# Reading a minibinder's interface with a DUF4286 protein

The target, a DUF4286 family protein from Lacihabitans: MLLENITFSVSKSNSAAFEAWIKGEIEDIRIWVEDIHSYKLLTEIDPESSNYSIQFTFSTKEQFDVFKQLHFDVLLSKAQNKFLGEILHFNTLLQKF

The starting design, a 93-residue minibinder: DFLLLSDDGDRLVFLAKRDPRDGNIYIQVLIRFDDGENVAFMLRIDEDDNLHLLRVTNDDLVVDVEIDDDGYIFYVRLDANQYRFRVRPADIQ

A model of the two together, with the target as the first chain:
């Protein structure tokens, strides 16, 4: 099983807008992935930002490859456009051992 | 839950699902051509068999779909590259 984690960092002033936005985006994606989990980080990395972990799971590398091209890159592009550079992200592909 | 149609997994990958929320069929496709070029697309098929191309990774892609008793036949063309495959009712999850 594979997991793609995206950590989003947004300014605290954008937290409510981000939460509402990502909930809608997740619902459009849900049928294409095995599961989705979303979390707000309680550990404060920066007092000026809120951090979120959005996790997508996949059965195979091929399923992830399709997701990356049709959904993941589009989601990131939408985030940059909606928040105009007030959002950073970091993504990590993980394998369950 | 994921269908791979080539022996090496690098040529054609698709996933077809019926969304219980709206009854539509959604199909995602990734094709890797012999020249190293790839294309991905997603379409929706509604209950009246109307086709809606929702997303493509290359705007030059041409997708035609024929429907028969054995499912949906896709004819895909990108420049000189061509590919034909079938999505059968049993492939829809």
């Amino acid at each position: 099983m594979l997991l793609e984690n995206i950590t989003f960092s947004v300014s605290k002033s954008n937290s409510a807008a981000f939460e509402a936005w990502i909930k809608g985006e997740i619902e459009d994606i849900r049928i294409w992935v095995e599961d989705i989990h979303s979390y707000k980080l309680l550990t404060e990395i920066d007092p000026e930002s809120s951090n979120y972990s959005i996790q997508f799971t996949f059965s195979t590398k091929e399923q992830f490859d399709v997701f990356k091209q049709l959904h993941f890159d589009v989601l990131l592009s939408k985030a940059q456009n909606k928040f105009l550079g007030e959002i950073l992200h970091f993504n990590t592909l993980l394998q369950k051992f | 839950d994921f269908l791979l149609l080539s022996d090496d997994g690098d040529r054609l990958v698709f996933l077809a699902k019926r969304d219980p929320r709206d009854g539509n069929i959604y199909i995602q496709v990734l094709i890797r051509f012999d020249d190293g070029e790839n294309v991905a697309f997603m379409l929706r098929i509604d209950e009246d068999d109307n086709l809606h191309l929702l997303r493509v990774t290359n705007d030059d892609l041409v997708v035609d779909v024929e429907i028969d008793d054995d499912g949906y036949i896709f004819y895909v063309r990108l420049d000189a590259n061509q590919y034909r495959f079938r999505v059968r009712p049993a492939d829809i999850q």

The site is mostly helical. One stretch of the target supplies E27, D28, I31 and W32; another runs from T60, in a loop, through E62, D65, V66, Q69, L70 and H71 to V74 and K78. The binder faces them with five strands and nearby loops.

All structures and effects here are computed rather than measured, with each outcome drawn from a comparison of modelled interfaces. Each trial makes one substitution in the baseline, the best design up to that point.

## The first strand and the patch at target I31

Trial 1. Binder F2, on strand 1, rests against the target's Q63 and V66. Does F2H bring about stronger binding than the starting design shows?

Prediction: No, binding is about the same, and the baseline stands. Histidine only grazes Q63, while small gains and losses occur around target E62. The phenyl ring's packing appears dispensable.

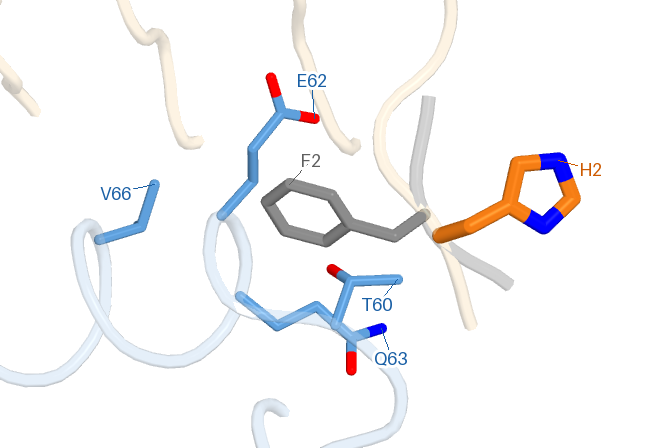
F2H near target T60, E62, Q63 and V66, with the old side chain in gray, the new one in orange and target residues in blue. The close-ups each come from a single predicted structure, whose polar contacts are dashed; the text follows the consensus of the predictions, so the two can differ.

Trial 2. Binder Y26, on strand 3, lies against the target's I31 and W32. Does the Y26M variant outperform the baseline at binding?

Prediction: Yes, it does, and Y26M is carried forward. Methionine keeps both partners. Binder Q28 gains a hydrogen bond to target W32, though binder R21 loses one to the E27 backbone. A flexible, nonpolar chain may fit this hydrophobic patch better than a rigid ring.

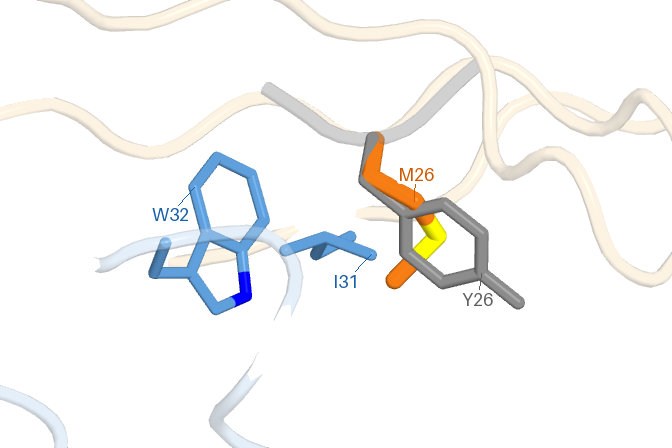
Y26M with target I31 and W32.

## The central strands and neighbouring loops

Trial 3. Binder A40, on strand 4, starts out packed against the target's Q69 and L70. What happens to binding with A40S?

Prediction: It probably deteriorates, so alanine stays. The variant cannot be placed reliably on the target, leaving no contacts to read. One possible reason is that a hydroxyl is costly to bury beside leucine.

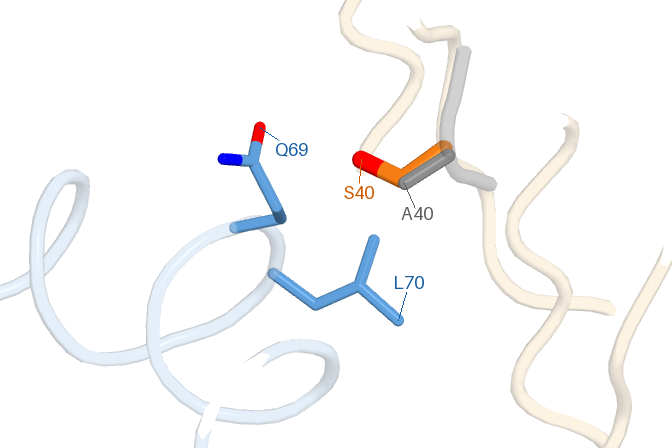
A40S with target Q69 and L70.

Trial 4. Binder D59 sits in a loop and makes no lasting contact with the target. After D59P, does binding go down?

Prediction: No, it stays level, and the baseline is unchanged. Proline is also clear of the target, and the loop seems to tolerate its stiffer backbone.

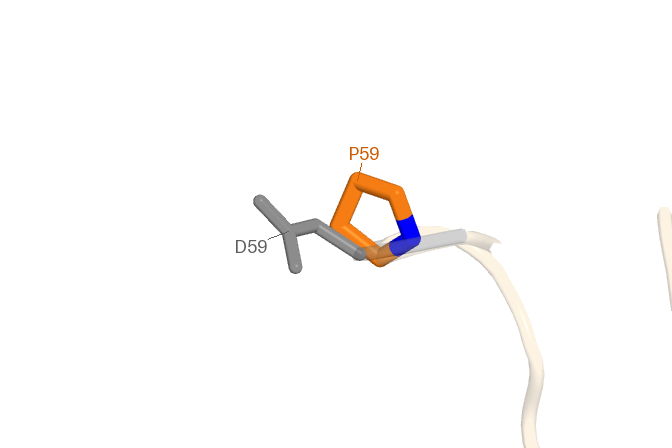
D59P, with no target residue close enough to be drawn.

Trial 5. Binder R32, on strand 3, forms a salt bridge with target D65 in the starting design but has no stable partner in the baseline. Does R32K strengthen binding?

Prediction: Yes, stronger binding results, and R32K joins Y26M in the baseline. Lysine packs against D65 and forms a salt bridge with it. Both side chains are positive, so the gain probably comes from the shorter one placing its charge better.

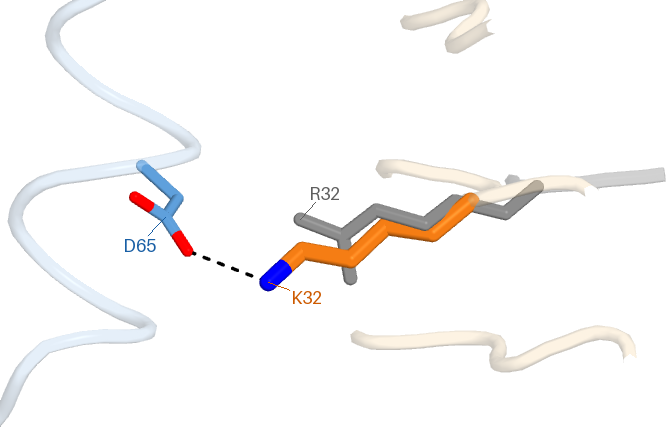
R32K with target D65.

Trial 6. Binder T57, in a loop, just brushes the target's Q69 and L70. Does the T57L variant outperform the baseline?

Prediction: No, it underperforms and is dropped. Leucine brushes only Q69, and binder K32 stops packing against target D65. The added hydrophobic bulk seems to find nothing to fill, although these small shifts do not fully explain the loss.

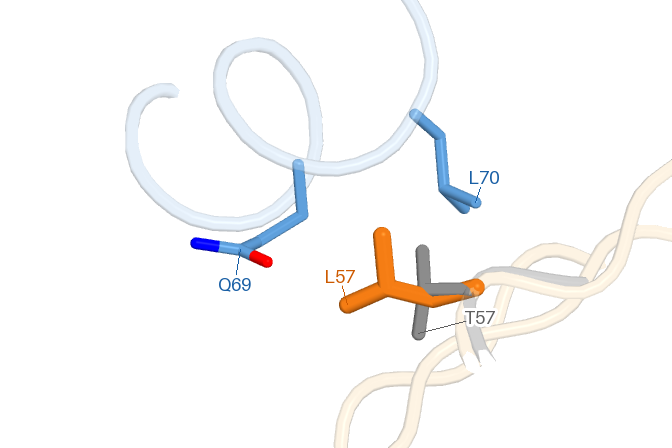
T57L with target Q69 and L70.

Trial 7. Binder D19, on strand 2, lies against target I31. What happens to binding when the binder carries D19E?

Prediction: It probably weakens, so aspartate stays. Glutamate hardly reaches I31, and the binder's salt bridges from R21 to target D28 and from K32 to target D65 disappear. The charge is unchanged, which suggests that the extra length unsettles the fit.

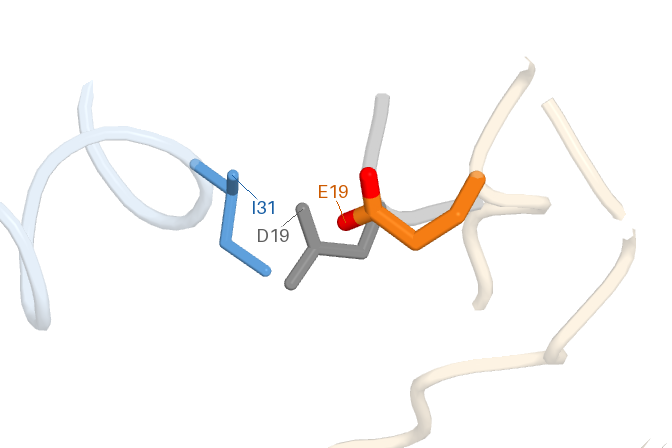
D19E with target I31.

Trial 8. Binder F41, on strand 4, makes only glancing contact with target L70. After F41Y, does binding go down?

Prediction: Yes, it falls, and phenylalanine is kept. Tyrosine is just as marginal against L70. Elsewhere, binder K17 loses a hydrogen bond to the target's I31 backbone and binder V13 gains packing on V66, but the contacts offer no clear cause.

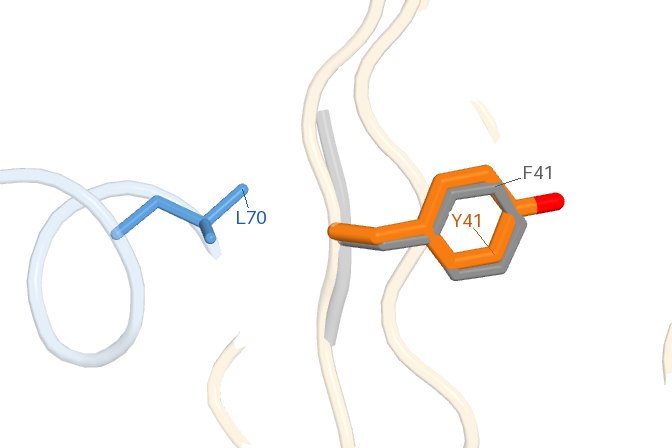
F41Y with target L70.

## Strand 5, facing target L70 and V74

Trial 9. Binder R55 donates a hydrogen bond to the backbone of target L70 and packs against L70 and V74, close to the like-charged K78. Does R55K bring about stronger binding?

Prediction: No, binding weakens, and arginine stays. Lysine keeps the backbone bond and makes one to target H71, but gives up the packing. Arginine's longer chain and flat end probably let it bond and pack at once.

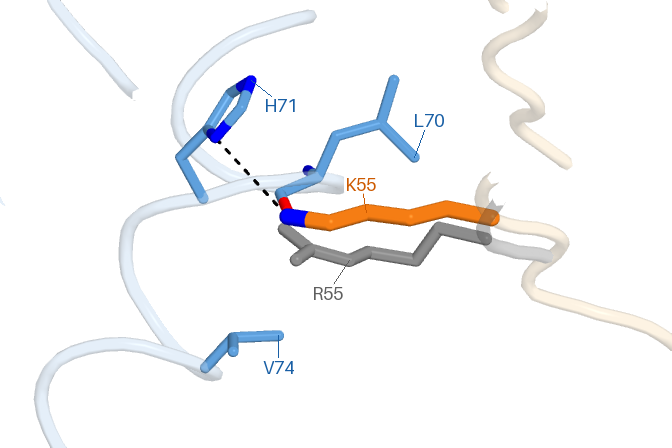
R55K with target L70, H71 and V74.

Trial 10. R55W replaces that same arginine, which lies along target L70 and V74, with a large aromatic side chain. Does this variant outperform the baseline?

Prediction: No, it falls far behind and is discarded. No reliable bound arrangement emerges. The rigid indole may be unable to follow arginine's path to the L70 backbone.

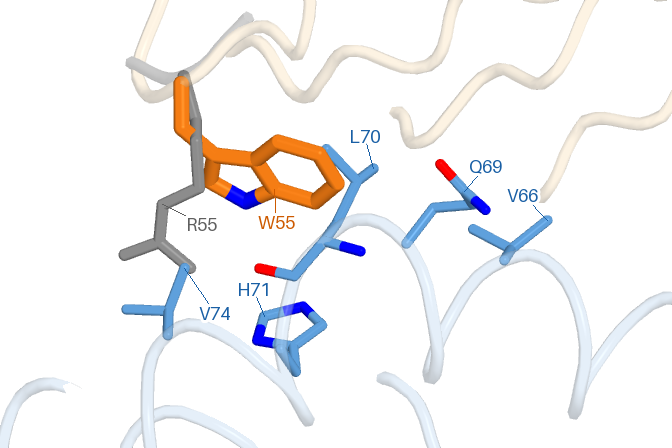
R55W laid onto the earlier design's pose, with target V66, Q69, L70, H71 and V74.

Trial 11. R55Y puts a ring and a hydroxyl where arginine meets target L70 and V74. What happens to binding?

Prediction: It probably deteriorates sharply, and R55 remains. Tyrosine packs against L70 and V74 but lacks the backbone hydrogen bond. Lysine keeps the bonding and tyrosine the packing, and since both fall short, the position appears to need the two together.

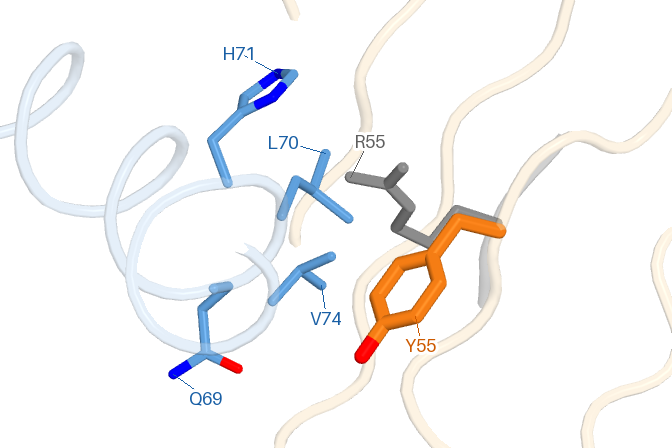
R55Y with target Q69, L70, H71 and V74.

## The surface around target W32 and L70

Trial 12. Binder Q28, on strand 3, nestles against the target's W32, V66 and L70 and hydrogen-bonds to H71. After Q28R, does binding go down?

Prediction: Yes, it declines, and the baseline holds. Arginine keeps those contacts and also packs against H71. However, binder D19 and M26 lose their hold on target I31, and binder R21 loses its salt bridge to target D28. The longer chain may wedge that side of the interface apart.

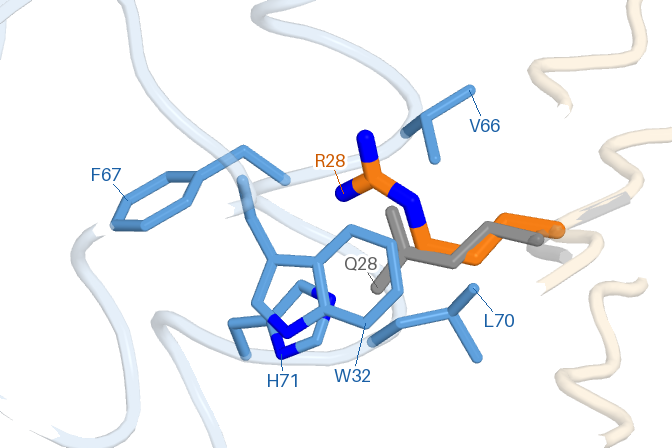
Q28R with target W32, V66, F67, L70 and H71.

Trial 13. D19N keeps the size of the binder aspartate beside target I31 but removes its charge. Does it bring about stronger binding?

Prediction: No, binding weakens, so D19 is retained. Asparagine has no lasting target contact, and the salt bridge from binder R21 to target D28 vanishes, as it does with glutamate. A short, negative side chain may help position R21.

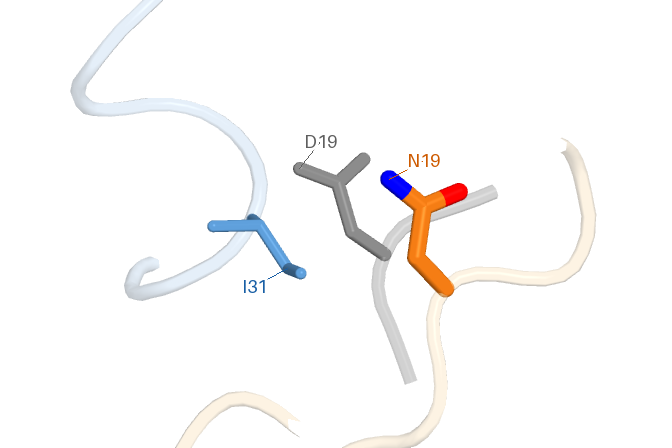
D19N with target I31.

Trial 14. Q28L puts a nonpolar residue where the binder's glutamine touches target W32, V66, L70 and H71. Does this variant outperform the baseline?

Prediction: No, it underperforms by a wide margin and is set aside. Leucine packs against W32, V66 and L70 without the H71 hydrogen bond. Binder L15 loses target V66, and binder L30 loses D65 and Q69. Branched bulk may crowd this spot, with no polar bond to offset the cost.

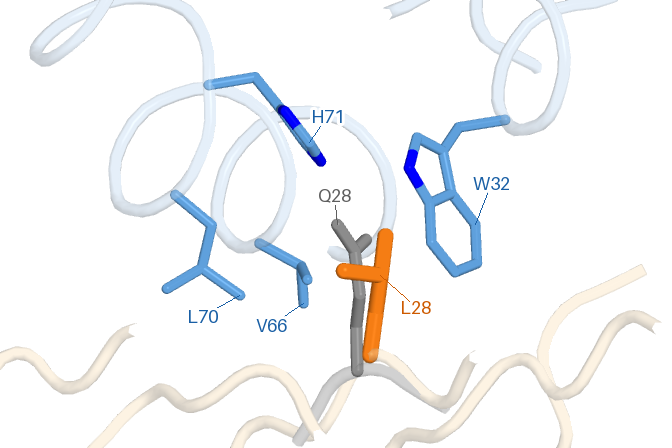
Q28L with target W32, V66, L70 and H71.

Trial 15. Out at the edge, binder F2 has no persistent target contact in the current baseline. What happens to binding with F2T?

Prediction: It probably stays level, so the baseline stays too. Threonine finds no lasting partner either. As with histidine, the result suggests that this position contributes little.

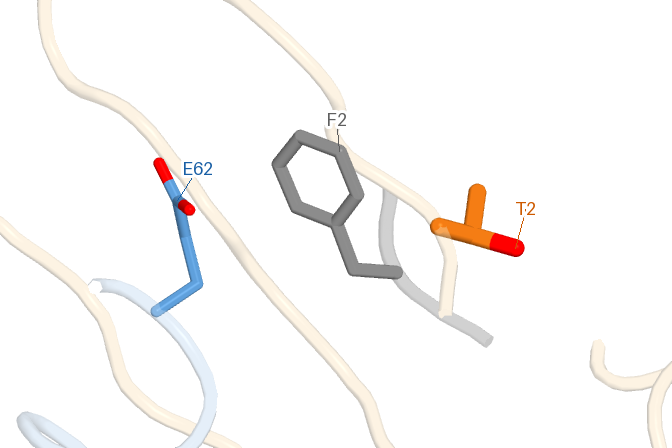
F2T near target E62.

Trial 16. Binder A40 now rests against target L70. After A40V, does binding go down?

Prediction: Yes, it drops steeply, and alanine is kept. As with serine, the modelled complex is too uncertain to read. Since both a polar and a nonpolar enlargement fare poorly, there may be room for little more than a methyl group.

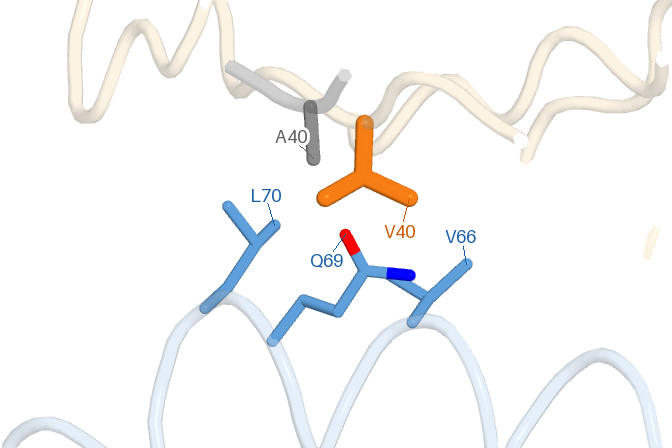
A40V with target V66, Q69 and L70.

Trial 17. Q28A trims the binder glutamine that packs against target W32, V66 and L70 and bonds to H71. Does it bring about stronger binding?

Prediction: Yes, binding strengthens, and Q28A enters the baseline alongside Y26M and R32K. Alanine touches only W32, and binder K17 loses its hydrogen bond to the target's I31 backbone, so added contacts do not explain the gain. Taken with arginine and leucine, the result suggests a cramped spot, where relieving crowding is worth more than glutamine's hydrogen bond.

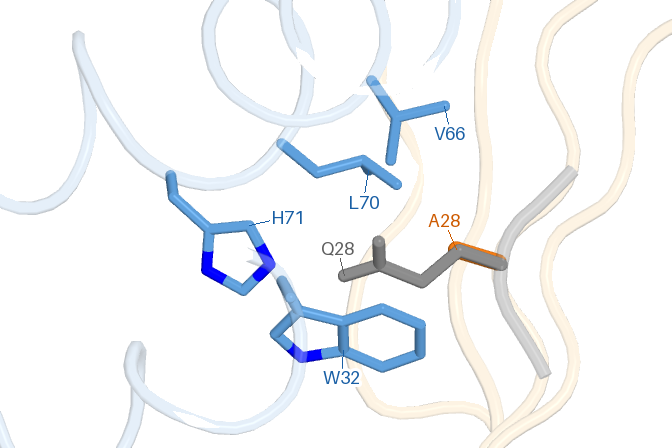
Q28A with target W32, V66, L70 and H71.

## The rim of the interface

Trial 18. Binder K17, on strand 2, lies across the target's I31 and W32. Does the K17A variant outperform the baseline?

Prediction: No, it does far worse, and lysine stays. Alanine makes no lasting contact, and binder D19 also comes away from I31. Lysine's long hydrocarbon stem probably serves to cover this hydrophobic patch.

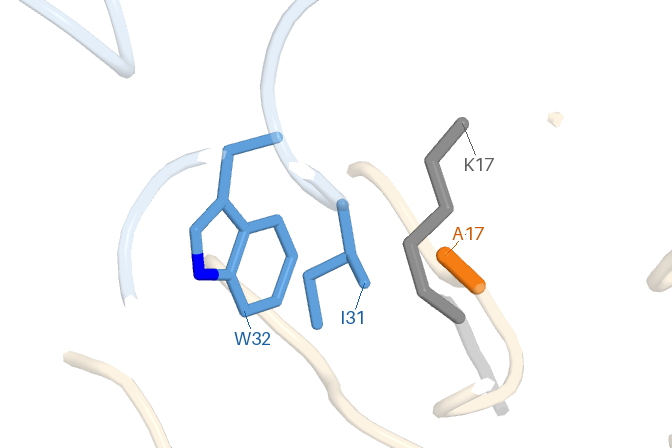
K17A with target I31 and W32.

Trial 19. Binder D1, at the start of the chain, skims target T60. What happens to binding with D1E?

Prediction: It probably stays level, and the substitution is not adopted. Glutamate has no stable partner. A salt bridge appears between binder R11 and target E62, with no evident benefit.

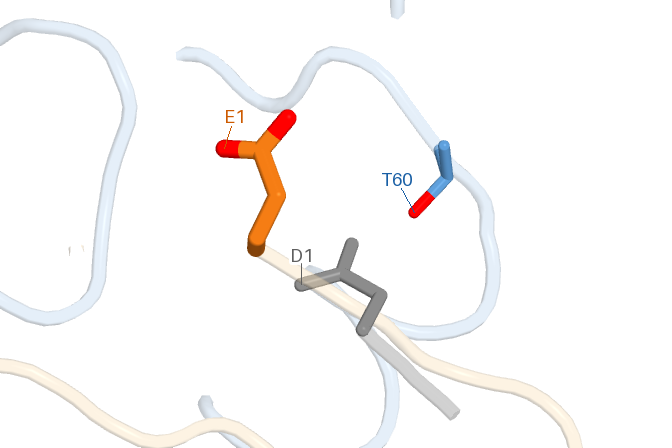
D1E near target T60.

## What this target wants from a binder

The best design carries Y26M, R32K and Q28A. Its interface is modelled with confidence, and it is predicted to bind far better than the starting design.

Its sequence: DFLLLSDDGDRLVFLAKRDPRDGNIMIAVLIKFDDGENVAFMLRIDEDDNLHLLRVTNDDLVVDVEIDDDGYIFYVRLDANQYRFRVRPADIQ

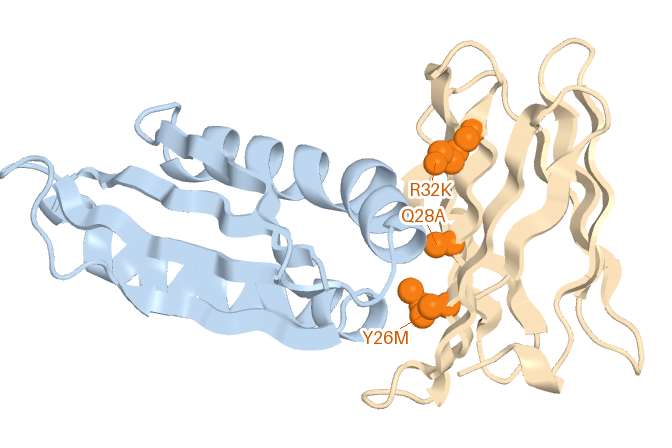
The whole final complex, with the target in pale blue, the binder in pale orange and the side chains that differ from the start as orange spheres.

The predictions favor covering the target's I31 and W32 with long, flexible side chains, namely binder M26 and K17. Binder L15, L30 and M42 extend the packing across target W32, V66 and L70, though no trial varies them. At binder positions 28 and 40, which face target W32 and L70 respectively, alanine does best among the residues tried.

Around this core, the predictions favor specific polar residues on the binder: lysine at 32 to pair with target D65, arginine at 55 to bond to the L70 backbone while packing against L70 and V74, and aspartate at 19, which may support R21's salt bridge to target D28. Binder positions 1, 2 and 59 tolerate the substitutions tried.

They argue against arginine or leucine at 28, enlarging A40, aromatic rings at 55 and trimming K17, as well as F41Y and T57L. Even conservative swaps such as D19E and R55K carry a predicted cost, so on this surface the length and shape of a side chain deserve as much attention as its charge.